The target is the His-Xaa-Ser system protein HxsD from Alteromonadales.

Target sequence: MNGIKIRDISNTEVVVIDTNMYSLAEVQASAYLYTEFASFNFKSEKDSIAVEIVSFPNSDLRADDISHLFKNQLFMESLRTTISKKTEIERNLILAYAFSNTPLVG

Starting nanobody, numbered sequentially rather than by an antibody scheme: EVQLVESGGGLVQTGGSLRLSCTASGSTFDFIVMGWYRQVPGTQYELVAGITWWGTTTYEDSVKGRFTISRDNAKNTLYLQMNSLKPEDTGMYYCAGLTPEEEDDSWGQGTQVTVSS

The predicted pose of the binder on its target:
Amino acid sequence: MNGIKIRDISNTEVVVIDTNMYSLAEVQASAYLYTEFASFNFKSEKDSIAVEIVSFPNSDLRADDISHLFKNQLFMESLRTTISKKTEIERNLILAYAFSNTPLVG
Amino acid sequence: EVQLVESGGGLVQTGGSLRLSCTASGSTFDFIVMGWYRQVPGTQYELVAGITWWGTTTYEDSVKGRFTISRDNAKNTLYLQMNSLKPEDTGMYYCAGLTPEEEDDSWGQGTQVTVSS
């Protein structure tokens, strides 16, 4: 993930997320955890989402800190998505196998 | 491709005002972050003012209160209103559209601002 820094505004960061690597849902879920500390603005691009992070004046966390936490959370959300897909596939395989082995009566 | 064209530079006396404009021409892309940079020949470029798509601004300390950056997103046009100009503001002013990949940044050719005593 690449960021675009705005010099001399300690309460603002701009981060650009590659949507070939991360989904919009993952980006939104990751931002949600930090809405207590900052406002988030989004702009969709062709293959990316630009995210403006503006920390609140009374926040204990600066926008730079929040951007690092946000990027970390984005990784965690992508891992959660990967695990969820594997579990779904395994469940579907178990059901398919069970149905294919069901005896016919008659 | 994208071309940034600056205008509005010139010679002005101390205390005067100038308004710089920068308009994208050709294929236009939405710039998330735009800014004005300046350079005295033989020195480093310095960011004078920056603005995001959403209107968040930043200013070099020496120009705070005197310069105002603004943008028109529909036209991809960037402005710099420069008031109370000082000889120290003399330099070549460049418009820039900044991207995540520095080699993809767009720069104008610059417009000269000269402030006489």

All structures here are predicted, and the binding outcomes are computed from them rather than measured.

Q: The nanobody's CDR3 residue Leu98 grazes target Ile4. Does the L98R mutant gain or lose predicted affinity?

A: Neither; it stays about level, so the starting design remains the current lead. Arg98 only brushes target Ile6 and Val14, while the binder loses some contacts elsewhere, including Asp30's salt bridge to target Lys43.

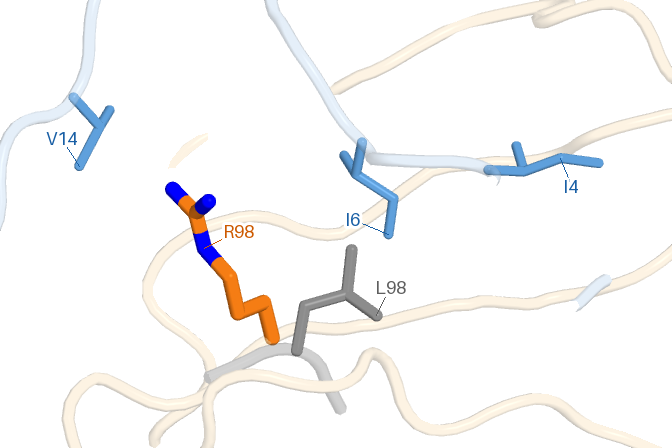
L98R, with the old side chain gray, the new one orange, and target Ile4, Ile6 and Val14 blue. In every panel, a dashed line is a polar contact in that particular model; some don't hold up in repeat predictions, and the text doesn't count them.

Q: In CDR1, Ile32 rests against target Lys43 and Ala50. Does I32L improve complementarity?

A: Yes, predicted binding improves, and this mutant becomes the current lead. Leu32 keeps target Ala50 and trades Lys43 for Val14. Branching farther from the backbone probably suits this hydrophobic patch.

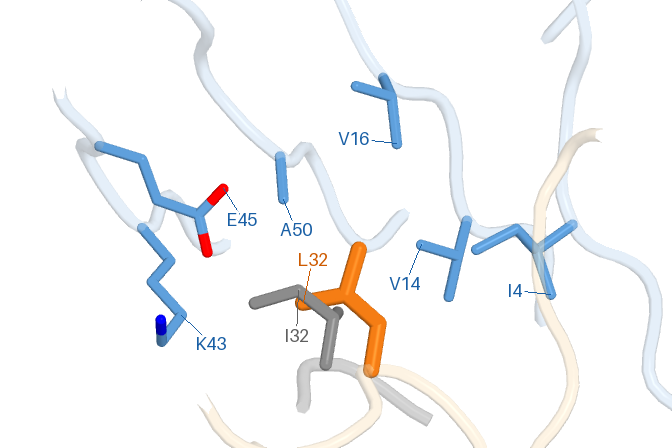
I32L near target Val14, Lys43 and Ala50.

Q: Thr56 in CDR2 hydrogen-bonds to target Glu52 and touches Val54. Does T56L help or hurt?

A: It hurts predicted binding badly, and the mutant cannot be placed reliably on the target. Leucine has no hydroxyl, so losing the hydrogen bond is a likely cause.

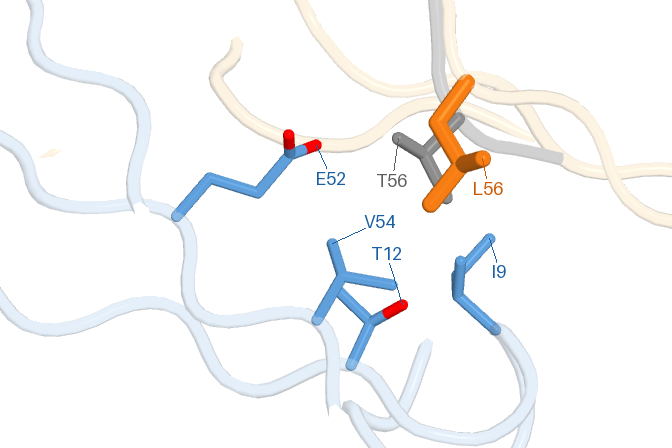
T56L near target Thr12, Glu52 and Val54.

Q: Leu32 touches target Val14 and Ala50, its neighbor Val33 touches target Val14, and CDR2's Thr52 hydrogen-bonds to target Glu52. True or false: L32V/V33D/T52Y would boost predicted affinity.

A: False; it falls steeply, and no convincing complex emerges. A shorter side chain, a charge beside a hydrophobic patch and a bulky ring at a polar contact could each contribute.

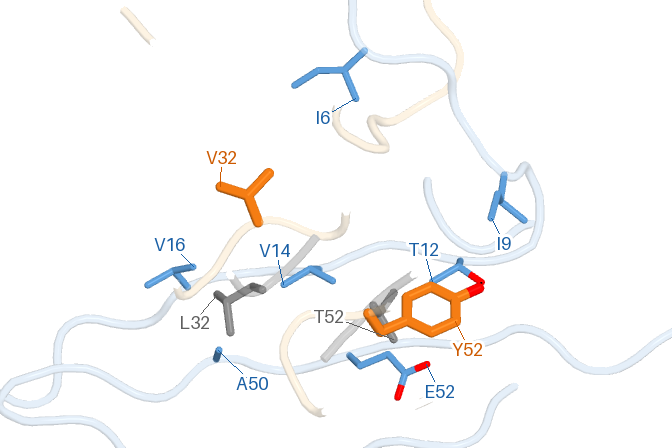
L32V and T52Y near target Val14, Ala50 and Glu52.

Q: CDR1's Phe29 lies against target Glu45, and CDR2's Thr58 skims target Ile9 and Ser10. Does F29A/T58E gain or lose affinity?

A: It gains predicted affinity, and both mutations enter the current lead. Ala29 makes no lasting contact, whereas Glu58 meets target Ile9 and Asn11 and hydrogen-bonds to Thr12. Glutamate's longer reach may explain the gain, though neither mutation is tested alone.

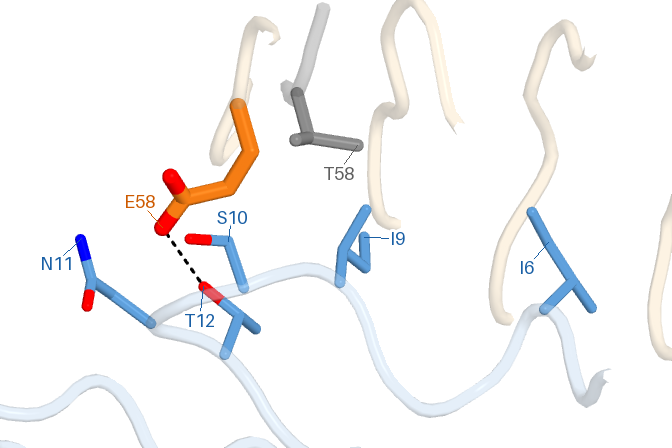
T58E near target Ile9, Asn11 and Thr12.

Q: CDR2's Trp54 spans target Asn41, Phe42, Lys43, Ala50 and Glu52, hydrogen-bonding to the Phe42 backbone. CDR3's Asp105 touches target Lys5 and bonds to the Ile6 backbone. Does W54D/D105A improve the fit?

A: No, predicted binding is far worse, with no dependable binding position. Aspartate probably cannot replace the broad indole and may repel target Glu52, while alanine cannot keep Asp105's hydrogen bond.

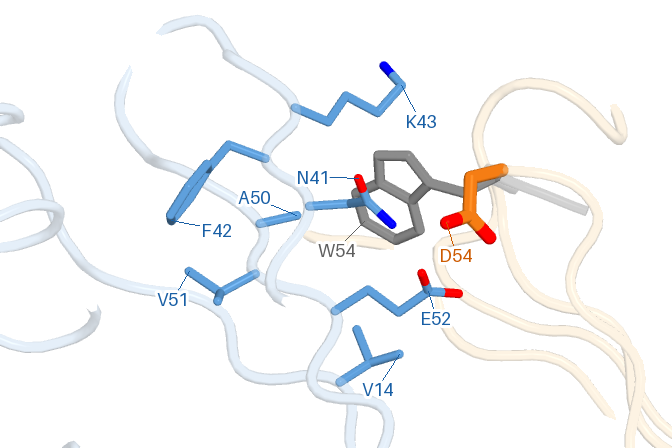
W54D overlaid on the earlier design's pose, near target Phe42, Lys43 and Glu52.

Q: Val33 now touches target Ile6, Ile9 and Val14, while binder Glu58 engages target Ile9, Asn11 and Thr12. Does V33W/E58Y help or hurt?

A: It hurts predicted binding. Trp33 keeps only target Ile6, and Tyr58 only target Ile9. Framework Tyr37 also loses its hydrogen bond to the target's Lys5 backbone, suggesting that the added bulk shifts the interface.

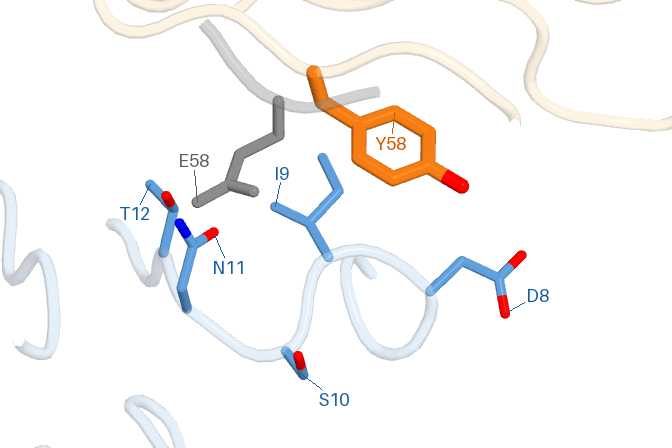
E58Y near target Ile9, Asn11 and Thr12.

Q: Leu32 sits on target Val14 and Ala50, and binder Leu98 now meets target Arg7. True or false: L32I/L98Y would raise affinity.

A: False; predicted affinity drops. Ile32 returns from target Val14 to Lys43, while Tyr98 reaches target Ile6 and Val16 and hydrogen-bonds to Arg7. Reversing the helpful I32L may outweigh these additions.

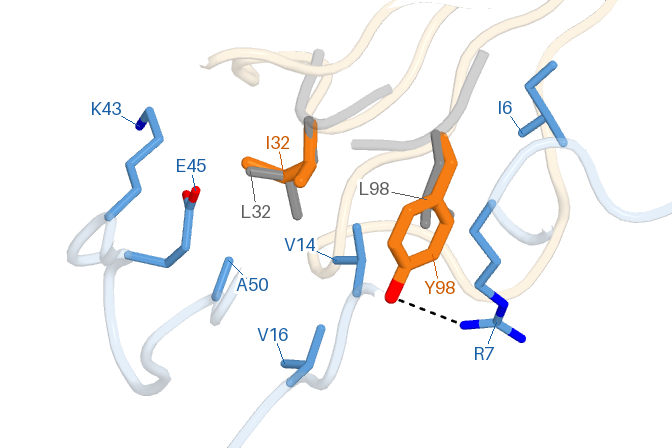
L32I/L98Y near target Arg7, Val14, Val16 and Lys43.

Q: Val33 contacts target Ile6, Ile9 and Val14, and CDR3's Pro100 contacts target Glu45. Does V33L/P100A gain or lose affinity?

A: Neither; predicted affinity hardly moves, and the current lead stands. Both positions keep their partners, and Leu33 adds target Arg7. A slightly larger aliphatic side chain seems tolerated there.

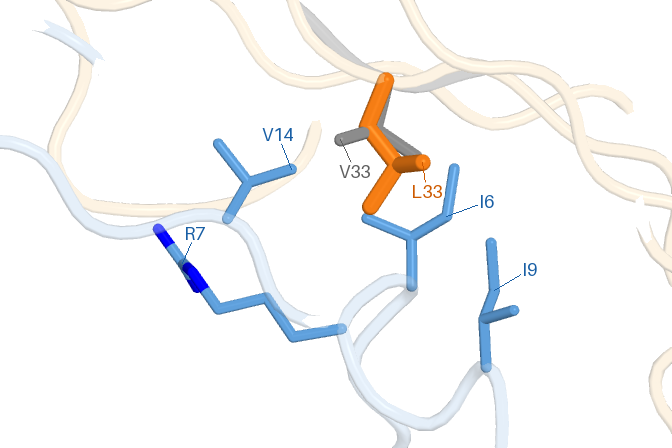
V33L near target Ile6, Arg7, Ile9 and Val14.

Q: Binder Thr56 and Glu58 hydrogen-bond to target Glu52 and Thr12 respectively, and CDR3's Gly97 grazes target Ile6. Does T56L/E58S/G97A improve complementarity?

A: No, modelled binding worsens greatly. Leu56 touches target Thr12 and Ser58 touches target Ile9, but those hydrogen bonds are gone, and Ala97 finds no stable partner. Binder Asp30 also approaches the like-charged target Glu45. T56L, already harmful alone, is the likeliest cause.

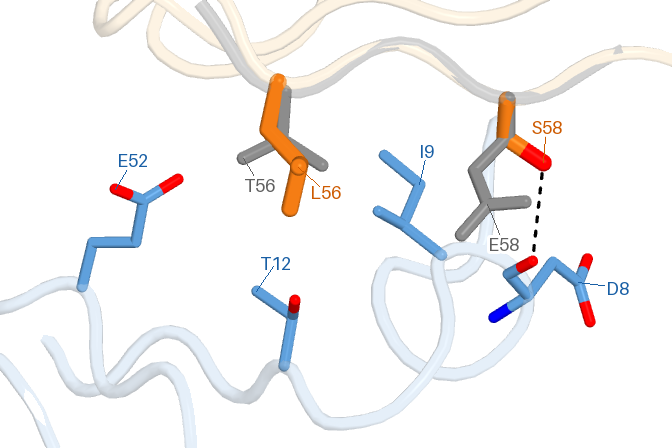
E58S and T56L near target Ile9, Thr12 and Glu52, with the old binder overlaid on the new pose.

Q: Val33 meets target Ile6, Ile9 and Val14; Glu58 bonds to target Thr12; Pro100 touches target Glu45. Does V33I/E58T/P100A help or hurt?

A: Neither, by prediction, so the current lead stays. Ile33 adds target Arg7 and Ala100 keeps target Glu45, while Thr58 touches target Ile9 and Ser10 without the hydrogen bond. Gains and losses may cancel.

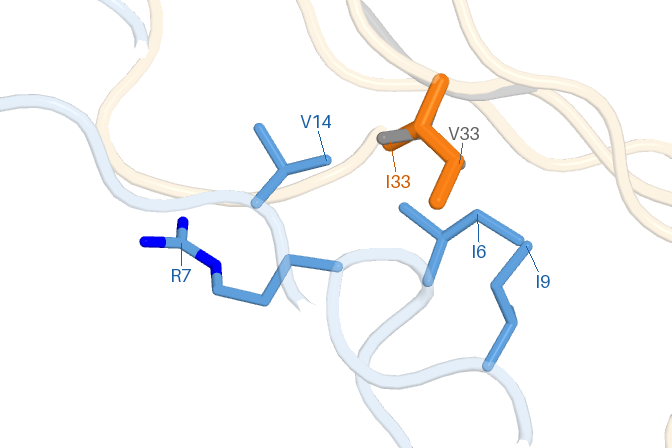
V33I near target Ile6, Arg7, Ile9 and Val14.

Q: CDR2's Gly50 brushes target Ile9, and binder Asp105 engages target Lys5 and Ile6. True or false: G50F/D105N would boost affinity.

A: False; computed affinity stays about level, and neither mutation is kept. Phe50 reaches target Thr12, perhaps offsetting the loss of steady contact at Asn105.

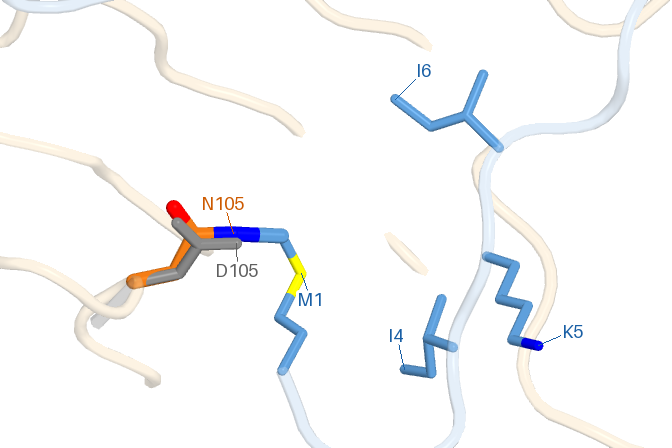
D105N near target Ile4, Lys5 and Ile6.

Q: Leu32 nestles against target Val14 and Ala50. Does the L32K mutant gain or lose affinity?

A: It loses a great deal of predicted affinity, and its placement becomes uncertain. Burying lysine's charge against hydrophobic residues, near target Lys43, is probably costly.

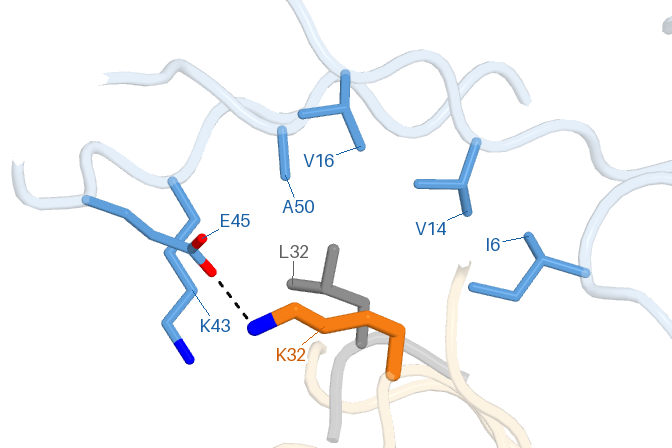
L32K near target Val14, Lys43 and Ala50.

Q: CDR1's Met34 scarcely reaches target Ile6, while binder Trp54 covers target Asn41 to Lys43, Ala50 and Glu52. Does M34R/W54F improve the fit?

A: No, predicted binding is much worse, without a trustworthy complex. Phenylalanine lacks tryptophan's breadth and ring NH, and position 34 usually faces the nanobody core, where arginine could disturb folding. Either could be responsible.

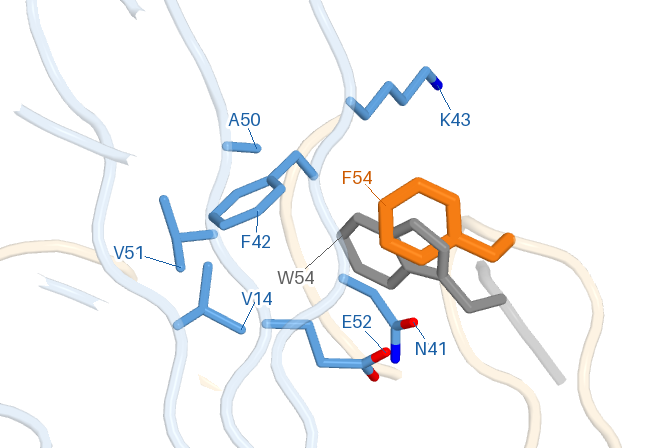
W54F near target Asn41, Phe42, Lys43 and Glu52.

Q: Gly50 lightly touches target Ile9, and Leu98 leans on target Arg7. Does G50D/L98G help or hurt?

A: It hurts severely in the prediction, leaving the binding position unresolved. Asp50 may bury a charge, and Gly98 may loosen CDR3.

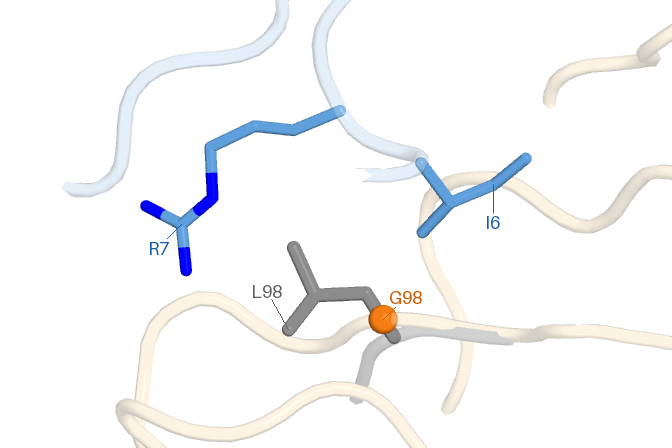
L98G overlaid on the earlier design's pose, near target Ile6 and Arg7.

Q: Val33 contacts target Ile6, Ile9 and Val14; Gly50 skims target Ile9; Pro100 meets target Glu45. True or false: V33I/G50S/P100A would boost affinity.

A: True, predicted affinity rises, making this the current lead. Ile33 keeps only target Val14, Ser50 has no consistent partner, and Ala100 retains target Glu45. Binder Glu58 shifts from target Ile9 to Ser10, which may improve its hydrogen bonding. The mutated residues' own contacts do not explain the gain.

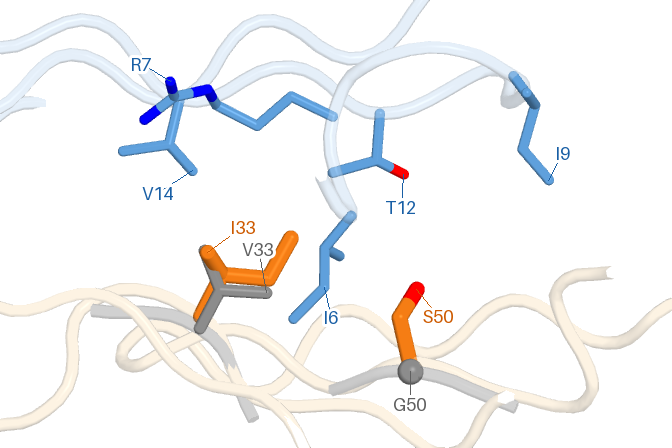
V33I and G50S near target Ile9, Thr12 and Val14.

Q: Glu58 now hydrogen-bonds to target Ser10, Asn11 and Thr12; Ala100 touches target Glu45; Asp105 grazes target Ile6 and Arg7. Does E58H/A100P/D105E gain or lose affinity?

A: It loses predicted affinity. His58 touches only target Ile9, Pro100 keeps target Glu45, and Glu105 meets target Lys5 and bonds to the Ile6 backbone. Losing Glu58's hydrogen bonds, along with Ile33's contact with target Val14, probably outweighs the additions.

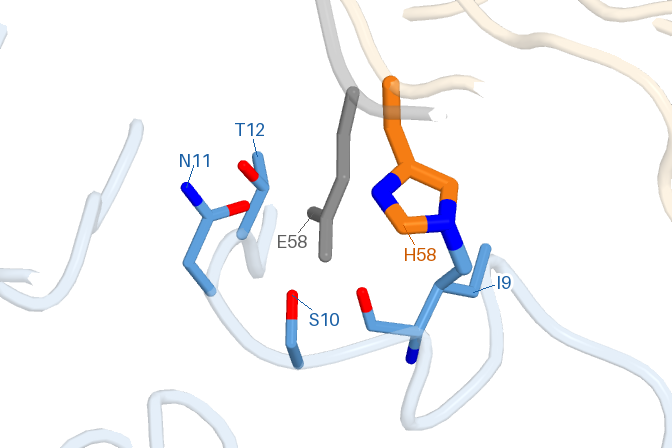
E58H near target Ile9, Ser10, Asn11 and Thr12.

The best design is F29A/I32L/V33I/G50S/T58E/P100A. It is predicted to bind far better than the start, with moderate confidence in its interface.

Final sequence: EVQLVESGGGLVQTGGSLRLSCTASGSTADFLIMGWYRQVPGTQYELVASITWWGTTEYEDSVKGRFTISRDNAKNTLYLQMNSLKPEDTGMYYCAGLTAEEEDDSWGQGTQVTVSS

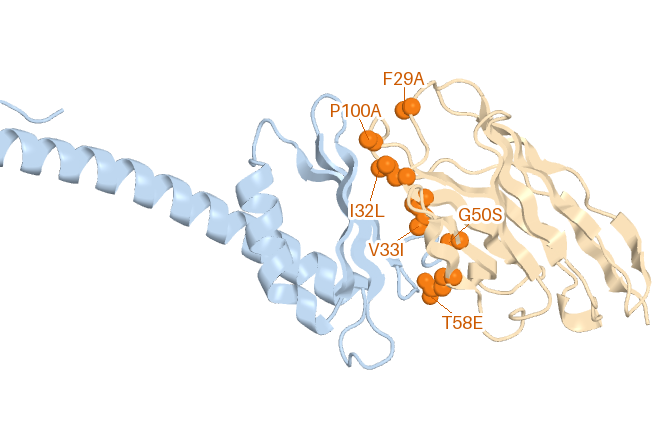
The final complex, with the target pale blue, the binder pale orange and side chains that differ from the start as orange spheres.

The predictions favor a binder that grips HxsD mainly through CDR1 and CDR2. Leucine at 32 suits target Val14 and Ala50, with a medium aliphatic side chain beside it at 33. Trp54 covers the target strand around Phe42 and bonds to its backbone, while binder Asp30 and Trp53 engage target Lys43. Threonines at 52 and 56 supply hydrogen bonds to target Glu52, and glutamate at 58 bonds along target Ser10 to Thr12. Framework Tyr37 and Trp107 add contacts with target Ile6 and Ile4, and position 100 accepts proline or alanine.

The clearest things to avoid are lysine at 32 and leucine at 56, each very harmful to predicted binding on its own. The predictions also disfavor replacing Trp54, aspartate or tryptophan at 33, aromatic rings at 58, and aspartate at 50 paired with glycine at 98, though those warnings all come from combined mutations.